# Substitutions in an antibody Fv against a bacterial ribosome-associated protein

Asp12 was the lone acidic residue in a site otherwise rich in positive charge. Around it on the target lay Arg10, Lys16, Lys28, Arg46 and Arg47, and beside these ran a more neutral stretch from Gln17 to His26. The target was a ribosome-associated protein from bacteria, and the binder was an antibody Fv. All structures, and every change in binding, were calculated and not measured. Numbering runs sequentially along each chain shown.

Target sequence: MTSEERPPIRLDQFLKQQGAVGTGGHAKVVIQAGEVTLNGAVETKRRKQLSPGDIVAYAGEEWRVV

Starting heavy and light chains: VH: EVQLVESGGGLVQPGGSLRLSCAASGFTSDNTFMHWVRQAPGKGLEWVASIFLSSGRTSYADSVKGRFTISADTSKNTAYLQMNSLRAEDTAVYYCAREAVYDSDDDDDIDDYIAYWGQGTLVTVSS VL: DIQMTQSPSSLSASVGDRVTITCRASQSIYNVLAWYQQKPGKAPKLLIYSASSLQSGVPSRFSGSRSGTDFTLTISSLQPEDFATYYCQQSVNYHLTFGQGTKVEIK

Modelled complex:
Amino acid sequence: MTSEERPPIRLDQFLKQQGAVGTGGHAKVVIQAGEVTLNGAVETKRRKQLSPGDIVAYAGEEWRVV
Amino acid sequence: EVQLVESGGGLVQPGGSLRLSCAASGFTSDNTFMHWVRQAPGKGLEWVASIFLSSGRTSYADSVKGRFTISADTSKNTAYLQMNSLRAEDTAVYYCAREAVYDSDDDDDIDDYIAYWGQGTLVTVSS
Amino acid sequence: DIQMTQSPSSLSASVGDRVTITCRASQSIYNVLAWYQQKPGKAPKLLIYSASSLQSGVPSRFSGSRSGTDFTLTISSLQPEDFATYYCQQSVNYHLTFGQGTKVEIK
Repeated sequence: MTSEERPPIRLDQFLKQQGAVGTGGHAKVVIQAGEVTLNGAVETKRRKQLSPGDIVAYAGEEWRVV
Repeated sequence: EVQLVESGGGLVQPGGSLRLSCAASGFTSDNTFMHWVRQAPGKGLEWVASIFLSSGRTSYADSVKGRFTISADTSKNTAYLQMNSLRAEDTAVYYCAREAVYDSDDDDDIDDYIAYWGQGTLVTVSS
Repeated sequence: DIQMTQSPSSLSASVGDRVTITCRASQSIYNVLAWYQQKPGKAPKLLIYSASSLQSGVPSRFSGSRSGTDFTLTISSLQPEDFATYYCQQSVNYHLTFGQGTKVEIK
């Protein structure tokens, strides 16, 4: 039960964590504009919870959730 | 209960250094930003630096870049601002501030905004 | 950096007055705009987020609106506890910026 005390990272938090955006507002704008993909498909839900192994892409970069 | 407490302010000569601390309690996630915001006496608010607590990624205002370093020790729930090469214009009250984090499915945007502030700690740079 | 031009820099008003404070962004910030209230010797307090959403515990006499890059904070009927300095703040990119503030004083 080691990680269930913390919620899964959200798409907006992940972009912030990777330095792809500088604020939550920055993340919201780029996600809701359809500029971010999750596993190859556009994702517009900023609060989308991510799983290990998910692939997020934005601005010509790609990140794998660990 | 959420709480932020700054410490480490004081009087320092130009060219000197100080390290500020921000102790946090009552927060449930490190997947968020912590910011330092300062206010010179009688003046407005000025953003100084940010750190994303879980990754350690940082950003800085142009006025402090190269002189100030923000860091965090999440095991101690504490963030720091190392201030070097201090100048008279760095005289201010320094606030630590954090964005809200809600684990909710609703579309509420509040966790994109600074919602929690400490009481501030005064830094005076004077010869 | 995105400049936030706030006006007026100060105003005097009486209890019961309608007060309007404006903030203009130098470029589009969408609705990513917050309003803060600060009393002397105290930390800022969040009032409005996303340009028009009221923070929990904030009286309904406060409201916010947006028209393009122009943002407005309105206090519909000023109360004694509302005498303070108000700041707008954008956070749409890597560098956060505040307006210079509006001091609201008792007439």

## Heavy-chain Y102S/D112E

Both substitutions lay in CDR-H3. In the starting design, heavy-chain Tyr102 used its backbone to hydrogen-bond Arg10 and Arg47, while Asp112 bridged to Arg46, packed on Gly24 and Gly25, and sat close to Asp12. Versus the starting design, Y102S/D112E was predicted to bind better, and both substitutions were carried forward. Ser102 kept the backbone bonds. Glu112 bridged to Arg10, Lys16 and Arg47, perhaps because its longer side chain reached more of the basic cluster.

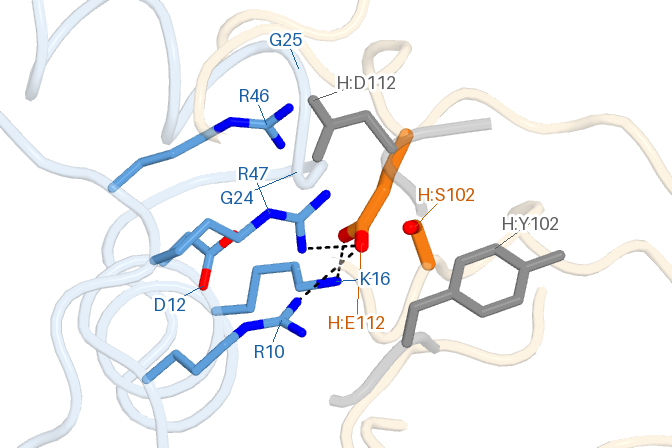
Heavy-chain D112E and Y102S, with the old side chains gray, the new ones orange and target residues including Asp12, Lys16 and Arg47 blue. These views use one predicted model apiece and draw its polar contacts as dashes; the discussion ignores those that don't recur across predictions.

## Heavy-chain S55K/light-chain Y30K

Heavy-chain Ser55, in CDR-H2, packed on Gln17. Light-chain Tyr30, in CDR-L1, packed on Val29 and Val30 and hydrogen-bonded Glu35. Computationally, the binder carrying both lysines bound unfavorably compared with the best design so far, which was retained. The mutant could not be placed reliably, so its contacts are unknown. Two added positive charges probably suited a largely basic site poorly.

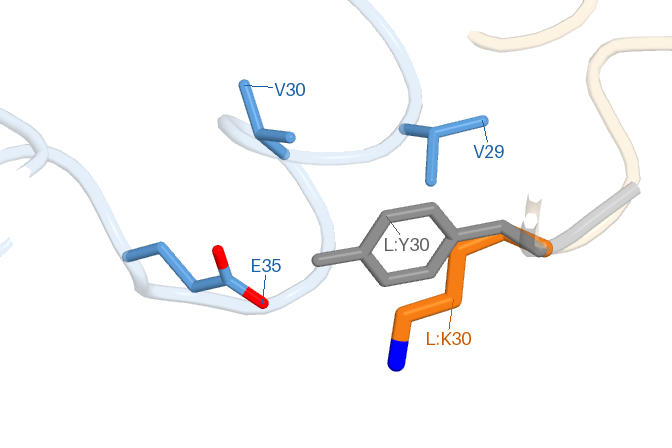
Light-chain Y30K laid onto the earlier design's pose, near target Val29, Val30 and Glu35.

## Heavy-chain F33E/D107L/light-chain Y30M/Y94N

Heavy-chain Phe33, in CDR-H1, packed on Lys16 and Gly22. Asp107, in CDR-H3, packed on Lys45 and hydrogen-bonded the Arg46 backbone. Light-chain Tyr30 held Val29, Val30 and Glu35, and Tyr94, in CDR-L3, only grazed Gly19 and Gly22. It would seem that this mutant's predicted affinity for the target was lower, and it was not adopted. Glu33 made only slight contact, Leu107 none that lasted, and Met30 kept Val29 alone, although Asn94 packed on Gly22. Lost aromatic packing and lost charge may both have contributed.

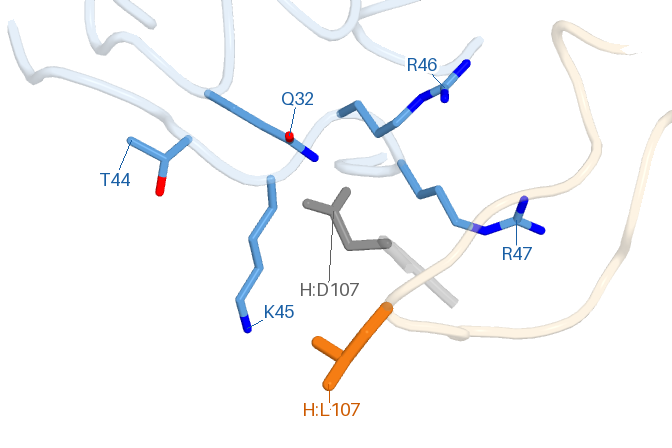
Heavy-chain D107L, near target Lys45, Arg46 and Arg47.

## Heavy-chain F52N/T58S

Both residues belonged to CDR-H2. Heavy-chain Phe52 packed on Lys16 and Gln17, whereas Thr58 had no lasting contact. Given F52N/T58S, predicted binding to the target stayed level, and the best design so far was kept. Asn52 hydrogen-bonded the Lys16 backbone, and neighboring Asn31 did the same with Gln13 and Gln17, while Arg57 lost its bond to Gln18. The new polar contacts plausibly offset the lost packing.

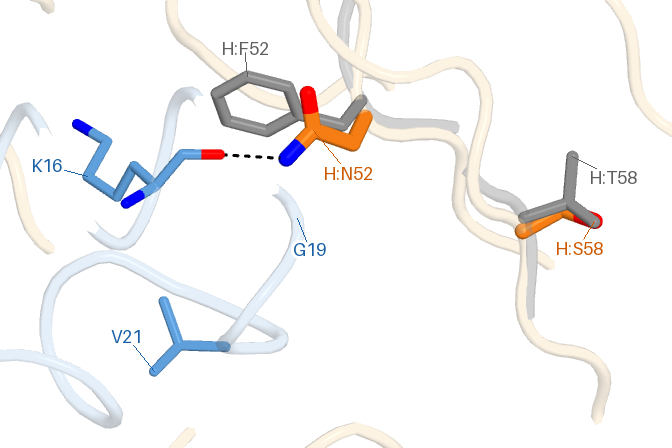
Heavy-chain F52N and T58S, with the old binder laid onto the new pose, near target Lys16, Gly19 and Val21.

## Heavy-chain S29D/F52N

Heavy-chain Ser29, in CDR-H1, made only marginal contact with Gln13, and Phe52 again packed on Lys16 and Gln17. Introduced into this binder, S29D/F52N was predicted to be a neutral change for binding, so neither substitution was carried forward. Asp29 had no stable partner. Asn52 again bonded the Lys16 backbone, and Asn31 shifted its packing from Gln13 to Lys16. As before, polar gains may have balanced the loss of phenylalanine.

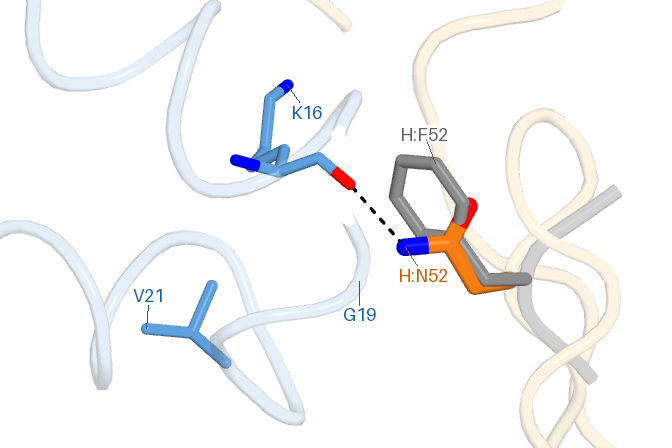
Heavy-chain F52N, with the old binder laid onto the new pose, near target Lys16, Gly19 and Val21.

## Heavy-chain N31D/E112D/Y113H/light-chain V92L

Heavy-chain Asn31 packed on Gln13, Glu112 bridged to Arg10, Lys16 and Arg47, and Tyr113 packed on Gly25. Light-chain Val92, in CDR-L3, packed on His26 and bonded it through the backbone. Predicted binding after these four substitutions was weaker, and the best design so far stood. Asp31 gained a salt bridge with Arg6, but Asp112 kept only the one to Lys16, and His113 lost its contact. Those losses may have outweighed the gain, though the four effects cannot be separated.

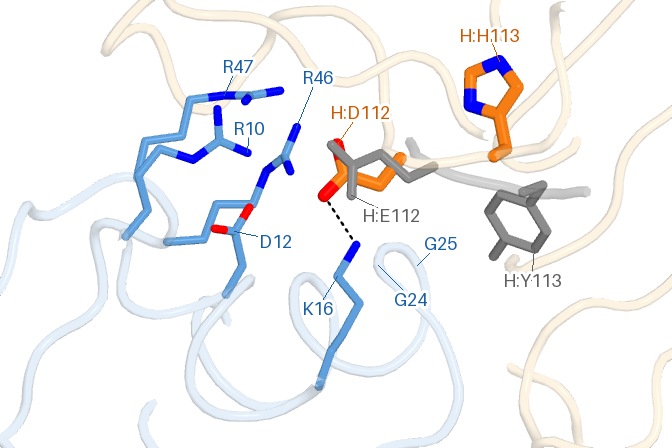
Heavy-chain E112D and Y113H, near target Arg10, Lys16, Gly25 and Arg47.

## Heavy-chain D105Q/light-chain V92L

Heavy-chain Asp105, in CDR-H3, hardly met Arg47, while light-chain Val92 held His26 as described. Versus the best design so far, D105Q/V92L was predicted to bind equally well, and it was not carried forward. Gln105 met Arg47 just as lightly. Leu92 still packed on His26 but moved its backbone bond to Thr23. Valine and leucine are both aliphatic, which may explain the small effect.

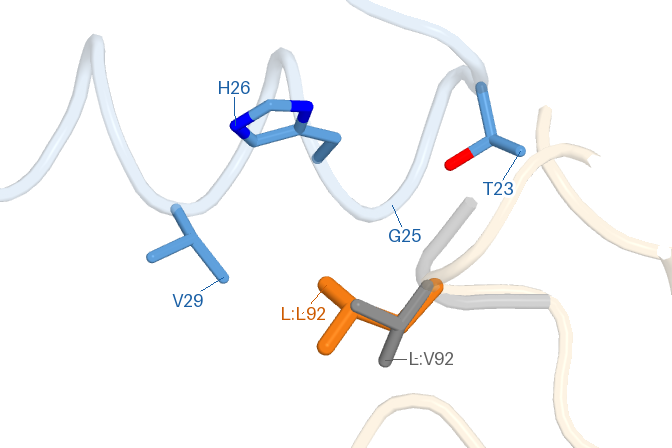
Light-chain V92L, with the old binder laid onto the new pose, near target Thr23, His26 and Val29.

## Heavy-chain F52Y/E112D/light-chain N93G

Heavy-chain Phe52 packed on Lys16 and Gln17, and Glu112 bridged to Arg10, Lys16 and Arg47. Light-chain Asn93, in CDR-L3, lay at the fringe of Gly22 and His26. Computationally, the mutant bound comparably to the best design so far, which remained in place. Tyr52 preserved the packing, as one aromatic ring replacing another might. Asp112 bridged to Arg46 alone, and Gly93 brushed Thr23.

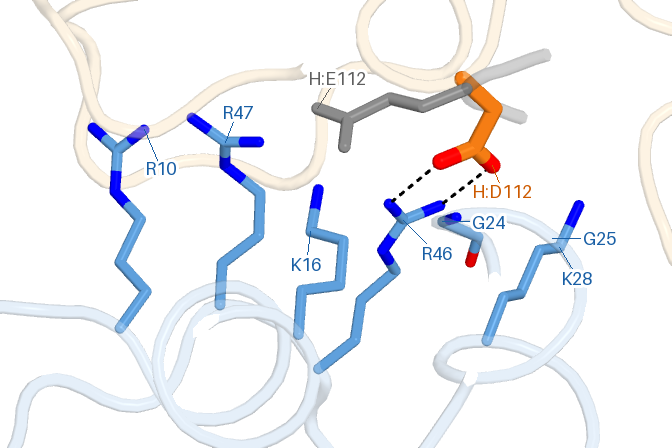
Heavy-chain E112D, near target Lys16, Gly24, Arg46 and Arg47.

## Heavy-chain F33M/E99L/D105L/light-chain N93M

Heavy-chain Phe33 packed on Lys16 and Gly22. Glu99, in CDR-H3, bridged to Lys16, packed on Thr23 and hydrogen-bonded the Gly24 backbone. Asp105 and light-chain Asn93 had only peripheral contacts. It would seem that this mutant's predicted affinity was lower, and it was set aside. No trustworthy arrangement of the complex emerged. Replacing two acids with leucine removed charge that could have complemented the basic surface, a likely part of the cost.

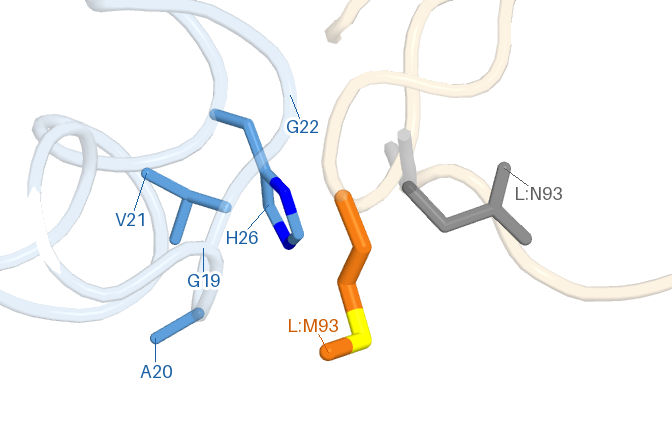
Light-chain N93M laid onto the earlier design's pose, near target Val21, Gly22 and His26.

## Heavy-chain S29D/F52N/R57S

This mutant repeated S29D/F52N and added R57S in CDR-H2. Heavy-chain Arg57 hydrogen-bonded the backbones of Gln17 and Gln18 and packed on Gln18 and Gly19. Given the three substitutions, predicted binding to the target rose by a large margin, and all three were carried forward. Ser57 scarcely met Gly19, while Asn31 bonded the Gln13 and Gln17 backbones. Since S29D/F52N alone had been neutral, R57S made the difference in this setting. The contacts do not account for it, but removing a positive charge near a basic surface may have helped.

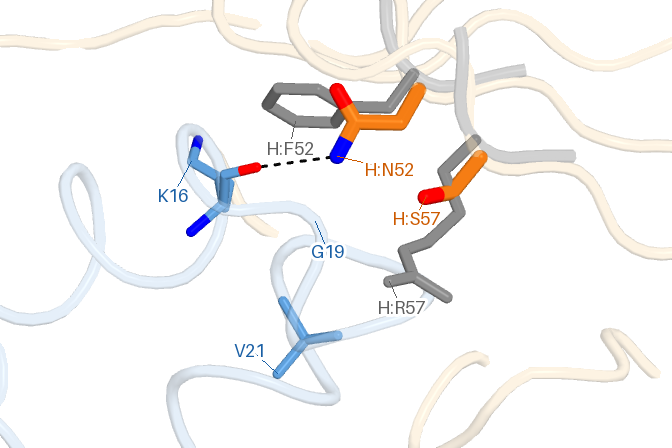
Heavy-chain F52N and R57S, with the old binder laid onto the new pose, near target Lys16, Gly19 and Val21.

## Heavy-chain T58S/light-chain S53T/L96V

Heavy-chain Thr58 and light-chain Ser53, in CDR-L2, had no stable contacts, whereas light-chain Leu96, in CDR-L3, packed on Thr23. Introduced into this binder, the three substitutions were a predicted setback for binding, and none was kept. Val96 touched Thr23 only lightly, perhaps because it is smaller. In CDR-H3, Asp111 gained a bridge to Lys28, but Asp108 and Asp109 lost theirs to Lys28 and Arg47.

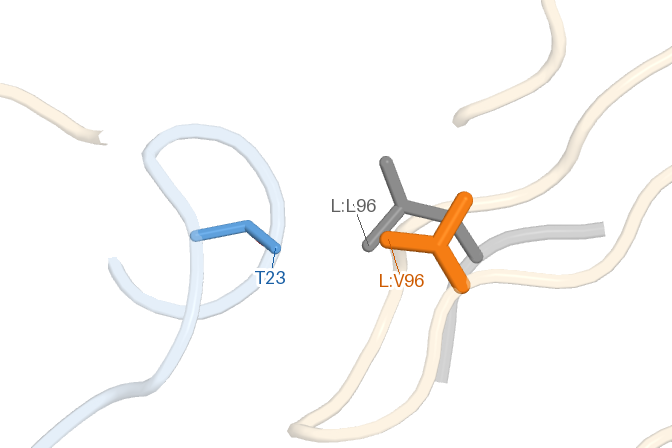
Light-chain L96V, near target Thr23.

## Heavy-chain F33H/E112D/light-chain S91H

Heavy-chain Phe33 packed on Lys16, Val21, Gly22 and Thr23, and Glu112 bridged to Lys28 and Arg46. Light-chain Ser91, in CDR-L3, packed on Thr23 and made backbone bonds to Thr23 and His26. Predicted binding after F33H/E112D/S91H was much weaker, and the best design so far was unchanged. The modelled complex was too uncertain to read contacts from. Histidine is more polar than phenylalanine and bulkier than serine, so either site may have suffered.

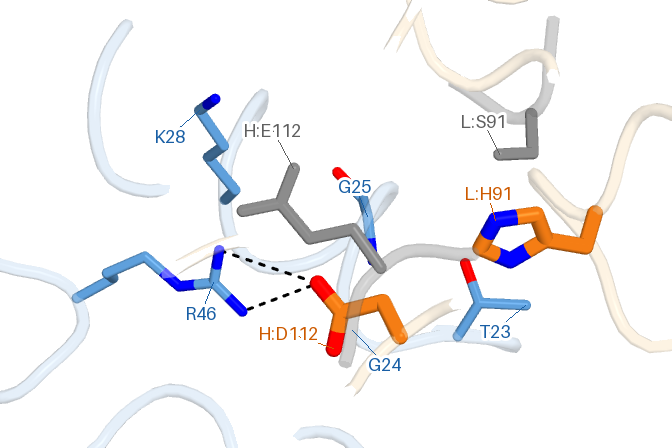
Heavy-chain E112D and light-chain S91H, near target Thr23, Gly25, Lys28 and Arg46.

## Heavy-chain Y113I/light-chain S53T

Neither heavy-chain Tyr113, in CDR-H3, nor light-chain Ser53 held a stable target contact in the design now being modified. Versus the best design so far, Y113I/S53T was predicted to bind far worse, and it was dropped. The new residues also stood clear of the target. Elsewhere, Glu99 lost its bond to the Gly24 backbone, while Asp105, Asp107 and Asp109 gained backbone bonds. These mixed shifts do not explain so large a drop.

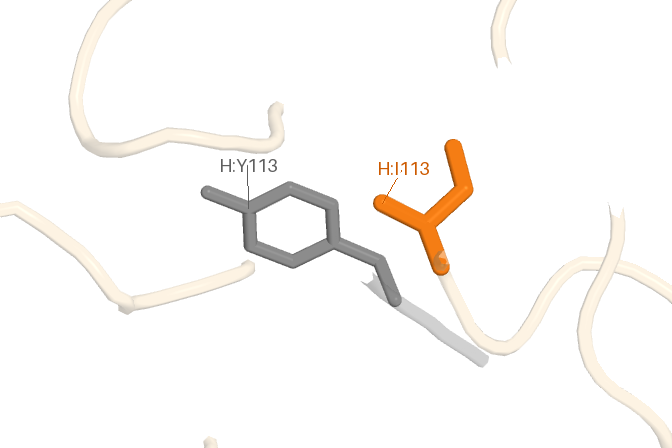
Heavy-chain Y113I, with no target residue close enough to be drawn.

## Heavy-chain S102N/light-chain N93Y/Y94F

Heavy-chain Ser102 bonded Arg10 through its backbone, and light-chain Asn93 skirted Gly22, Thr23 and His26. Light-chain Tyr94 hydrogen-bonded the Ala20 backbone and packed on Val21, Gly22 and His26. Computationally, this mutant bound far less favorably than the best design so far, which was retained. Its placement on the target was unresolved. Phenylalanine lacks tyrosine's hydroxyl, so the bond to Ala20 could not persist, one possible contribution among three.

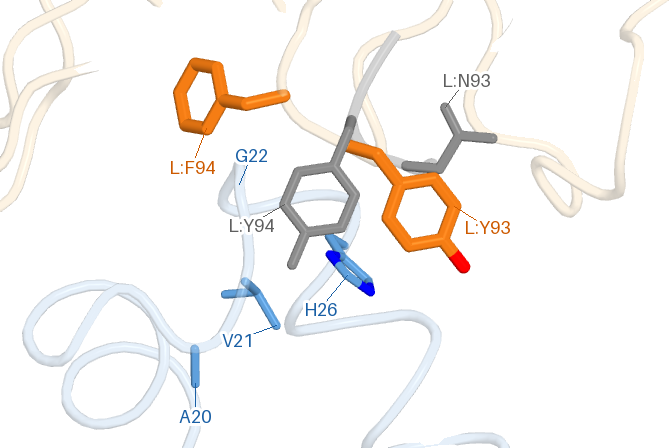
Light-chain Y94F and N93Y, near target Ala20, Val21, Gly22 and His26.

## Heavy-chain V101T/Y113I/light-chain S53T/L96V

Heavy-chain Val101 and Tyr113 and light-chain Ser53 had no lasting contacts, while light-chain Leu96 packed on Thr23. It would seem that the four substitutions together left predicted affinity much higher, and all were carried forward. Val96 met Thr23 only lightly, and the other three remained without partners. Ser102 now made backbone bonds to Gln13 and Arg47, and Asp103 to Arg10, but Asp111 lost its bridge to Arg10. The contacts do not explain the size of the gain. Y113I/S53T had fared badly without V101T and L96V, so the benefit appeared to depend on the combination.

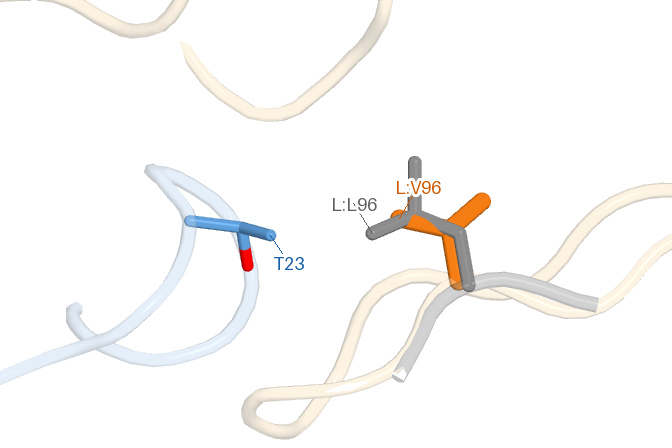
Light-chain L96V, near target Thr23.

## Heavy-chain E99P/D107S/D111N

All three residues lay in CDR-H3. Heavy-chain Glu99 packed on Thr23 and hydrogen-bonded the Gly24 backbone, Asp107 packed on Arg46, and Asp111 bridged to Lys16 and Arg47 despite lying near Asp12. Given E99P/D107S/D111N, predicted binding to the target dropped sharply, and the best design so far was kept. The mutant's pose was not dependable. Three negative charges had been removed opposite a basic surface, a plausible reason for the loss.

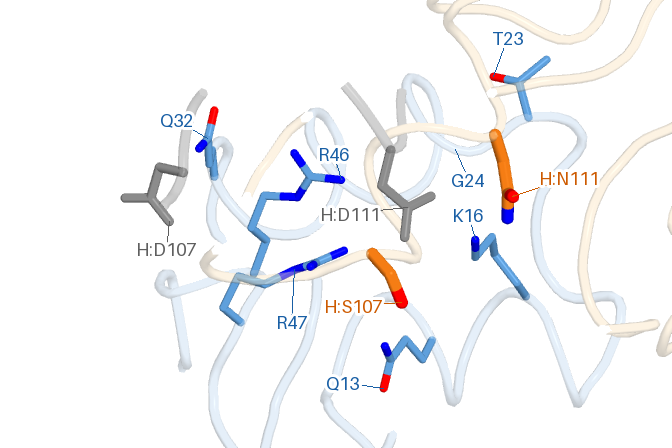
Heavy-chain D111N and D107S laid onto the earlier design's pose, near target Lys16, Arg46 and Arg47.

## Heavy-chain S54L/D103E/D107Y/D108W

Heavy-chain Ser54, in CDR-H2, lightly touched Gln17. In CDR-H3, Asp103 bonded Arg10 through its backbone, Asp107 packed on Arg46, and Asp108 bridged to Lys28. Introduced into this binder, the four substitutions were a severe predicted setback for binding, and none was adopted. Leu54 packed on Gln17, but Glu103 and Tyr107 found no stable partner and Trp108 merely grazed Arg47. Exchanging two acids for aromatic residues probably cost favorable charge.

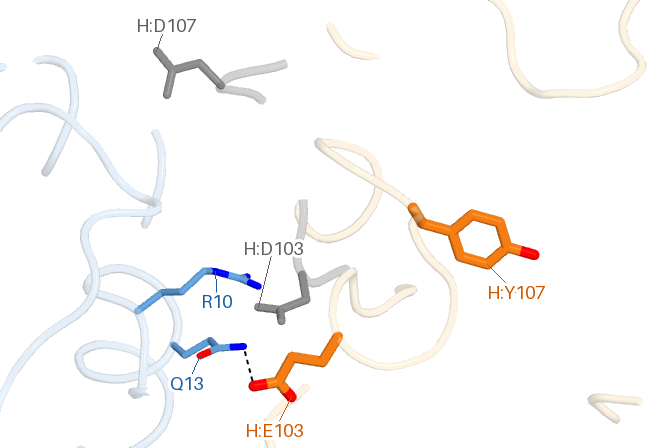
Heavy-chain D107Y and D103E, with the old binder laid onto the new pose, near target Arg10 and Gln13.

## The final design

The best design overall was the V101T/Y113I/S53T/L96V mutant. Relative to the start it carried heavy-chain S29D, F52N, R57S, V101T, Y102S, D112E and Y113I, and light-chain S53T and L96V. It was predicted to bind far better than the starting design, and its interface was modelled with confidence.

Final heavy and light chains: VH: EVQLVESGGGLVQPGGSLRLSCAASGFTDDNTFMHWVRQAPGKGLEWVASINLSSGSTSYADSVKGRFTISADTSKNTAYLQMNSLRAEDTAVYYCAREATSDSDDDDDIDEIIAYWGQGTLVTVSS VL: DIQMTQSPSSLSASVGDRVTITCRASQSIYNVLAWYQQKPGKAPKLLIYSASTLQSGVPSRFSGSRSGTDFTLTISSLQPEDFATYYCQQSVNYHVTFGQGTKVEIK

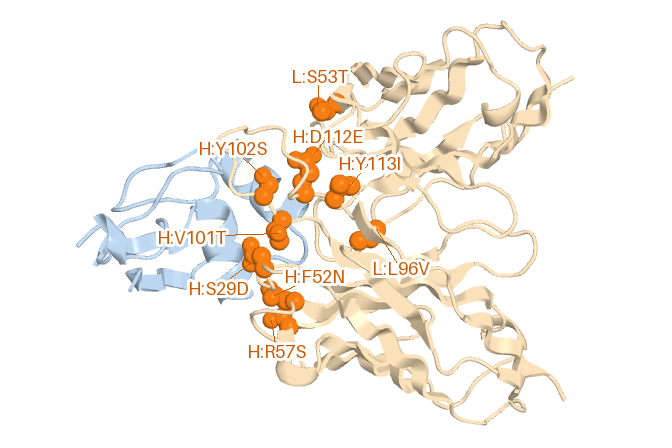
The whole final complex, with the target pale blue, the binder pale orange and the side chains that differ from the start shown as orange spheres.

## What this target wants from a binder

The predictions favored an acidic CDR-H3 against the target's Arg10, Lys16, Lys28, Arg46 and Arg47. Heavy-chain Glu99, Asp107, Asp108 and Asp111 appeared worth keeping, since every mutant that replaced any of them was predicted to bind worse, although always alongside other substitutions. At 112 an acid was always present, and the choice between aspartate and glutamate was not settled. Asp105 seemed more tolerant, as glutamine there was neutral in company with V92L.

Beside the acidic loop, the predictions favored an aromatic residue at heavy-chain 33 against Lys16, Gly22 and Thr23, and tyrosines at light-chain 30 and 94, against Val29 and against Ala20 to His26 respectively. Small Ser91 fitted near Thr23. None of these positions was tested alone. Heavy-chain 52 accepted phenylalanine, tyrosine or asparagine.

The clearest single lesson was at heavy-chain 57, where serine was predicted to be far better than arginine once S29D and F52N were present. Added positive charge is therefore best avoided on this face, a view the double-lysine mutant supports without proving. Substitutions at residues without target contacts, such as heavy-chain 113, also deserve caution, because their predicted effects depended strongly on what accompanied them.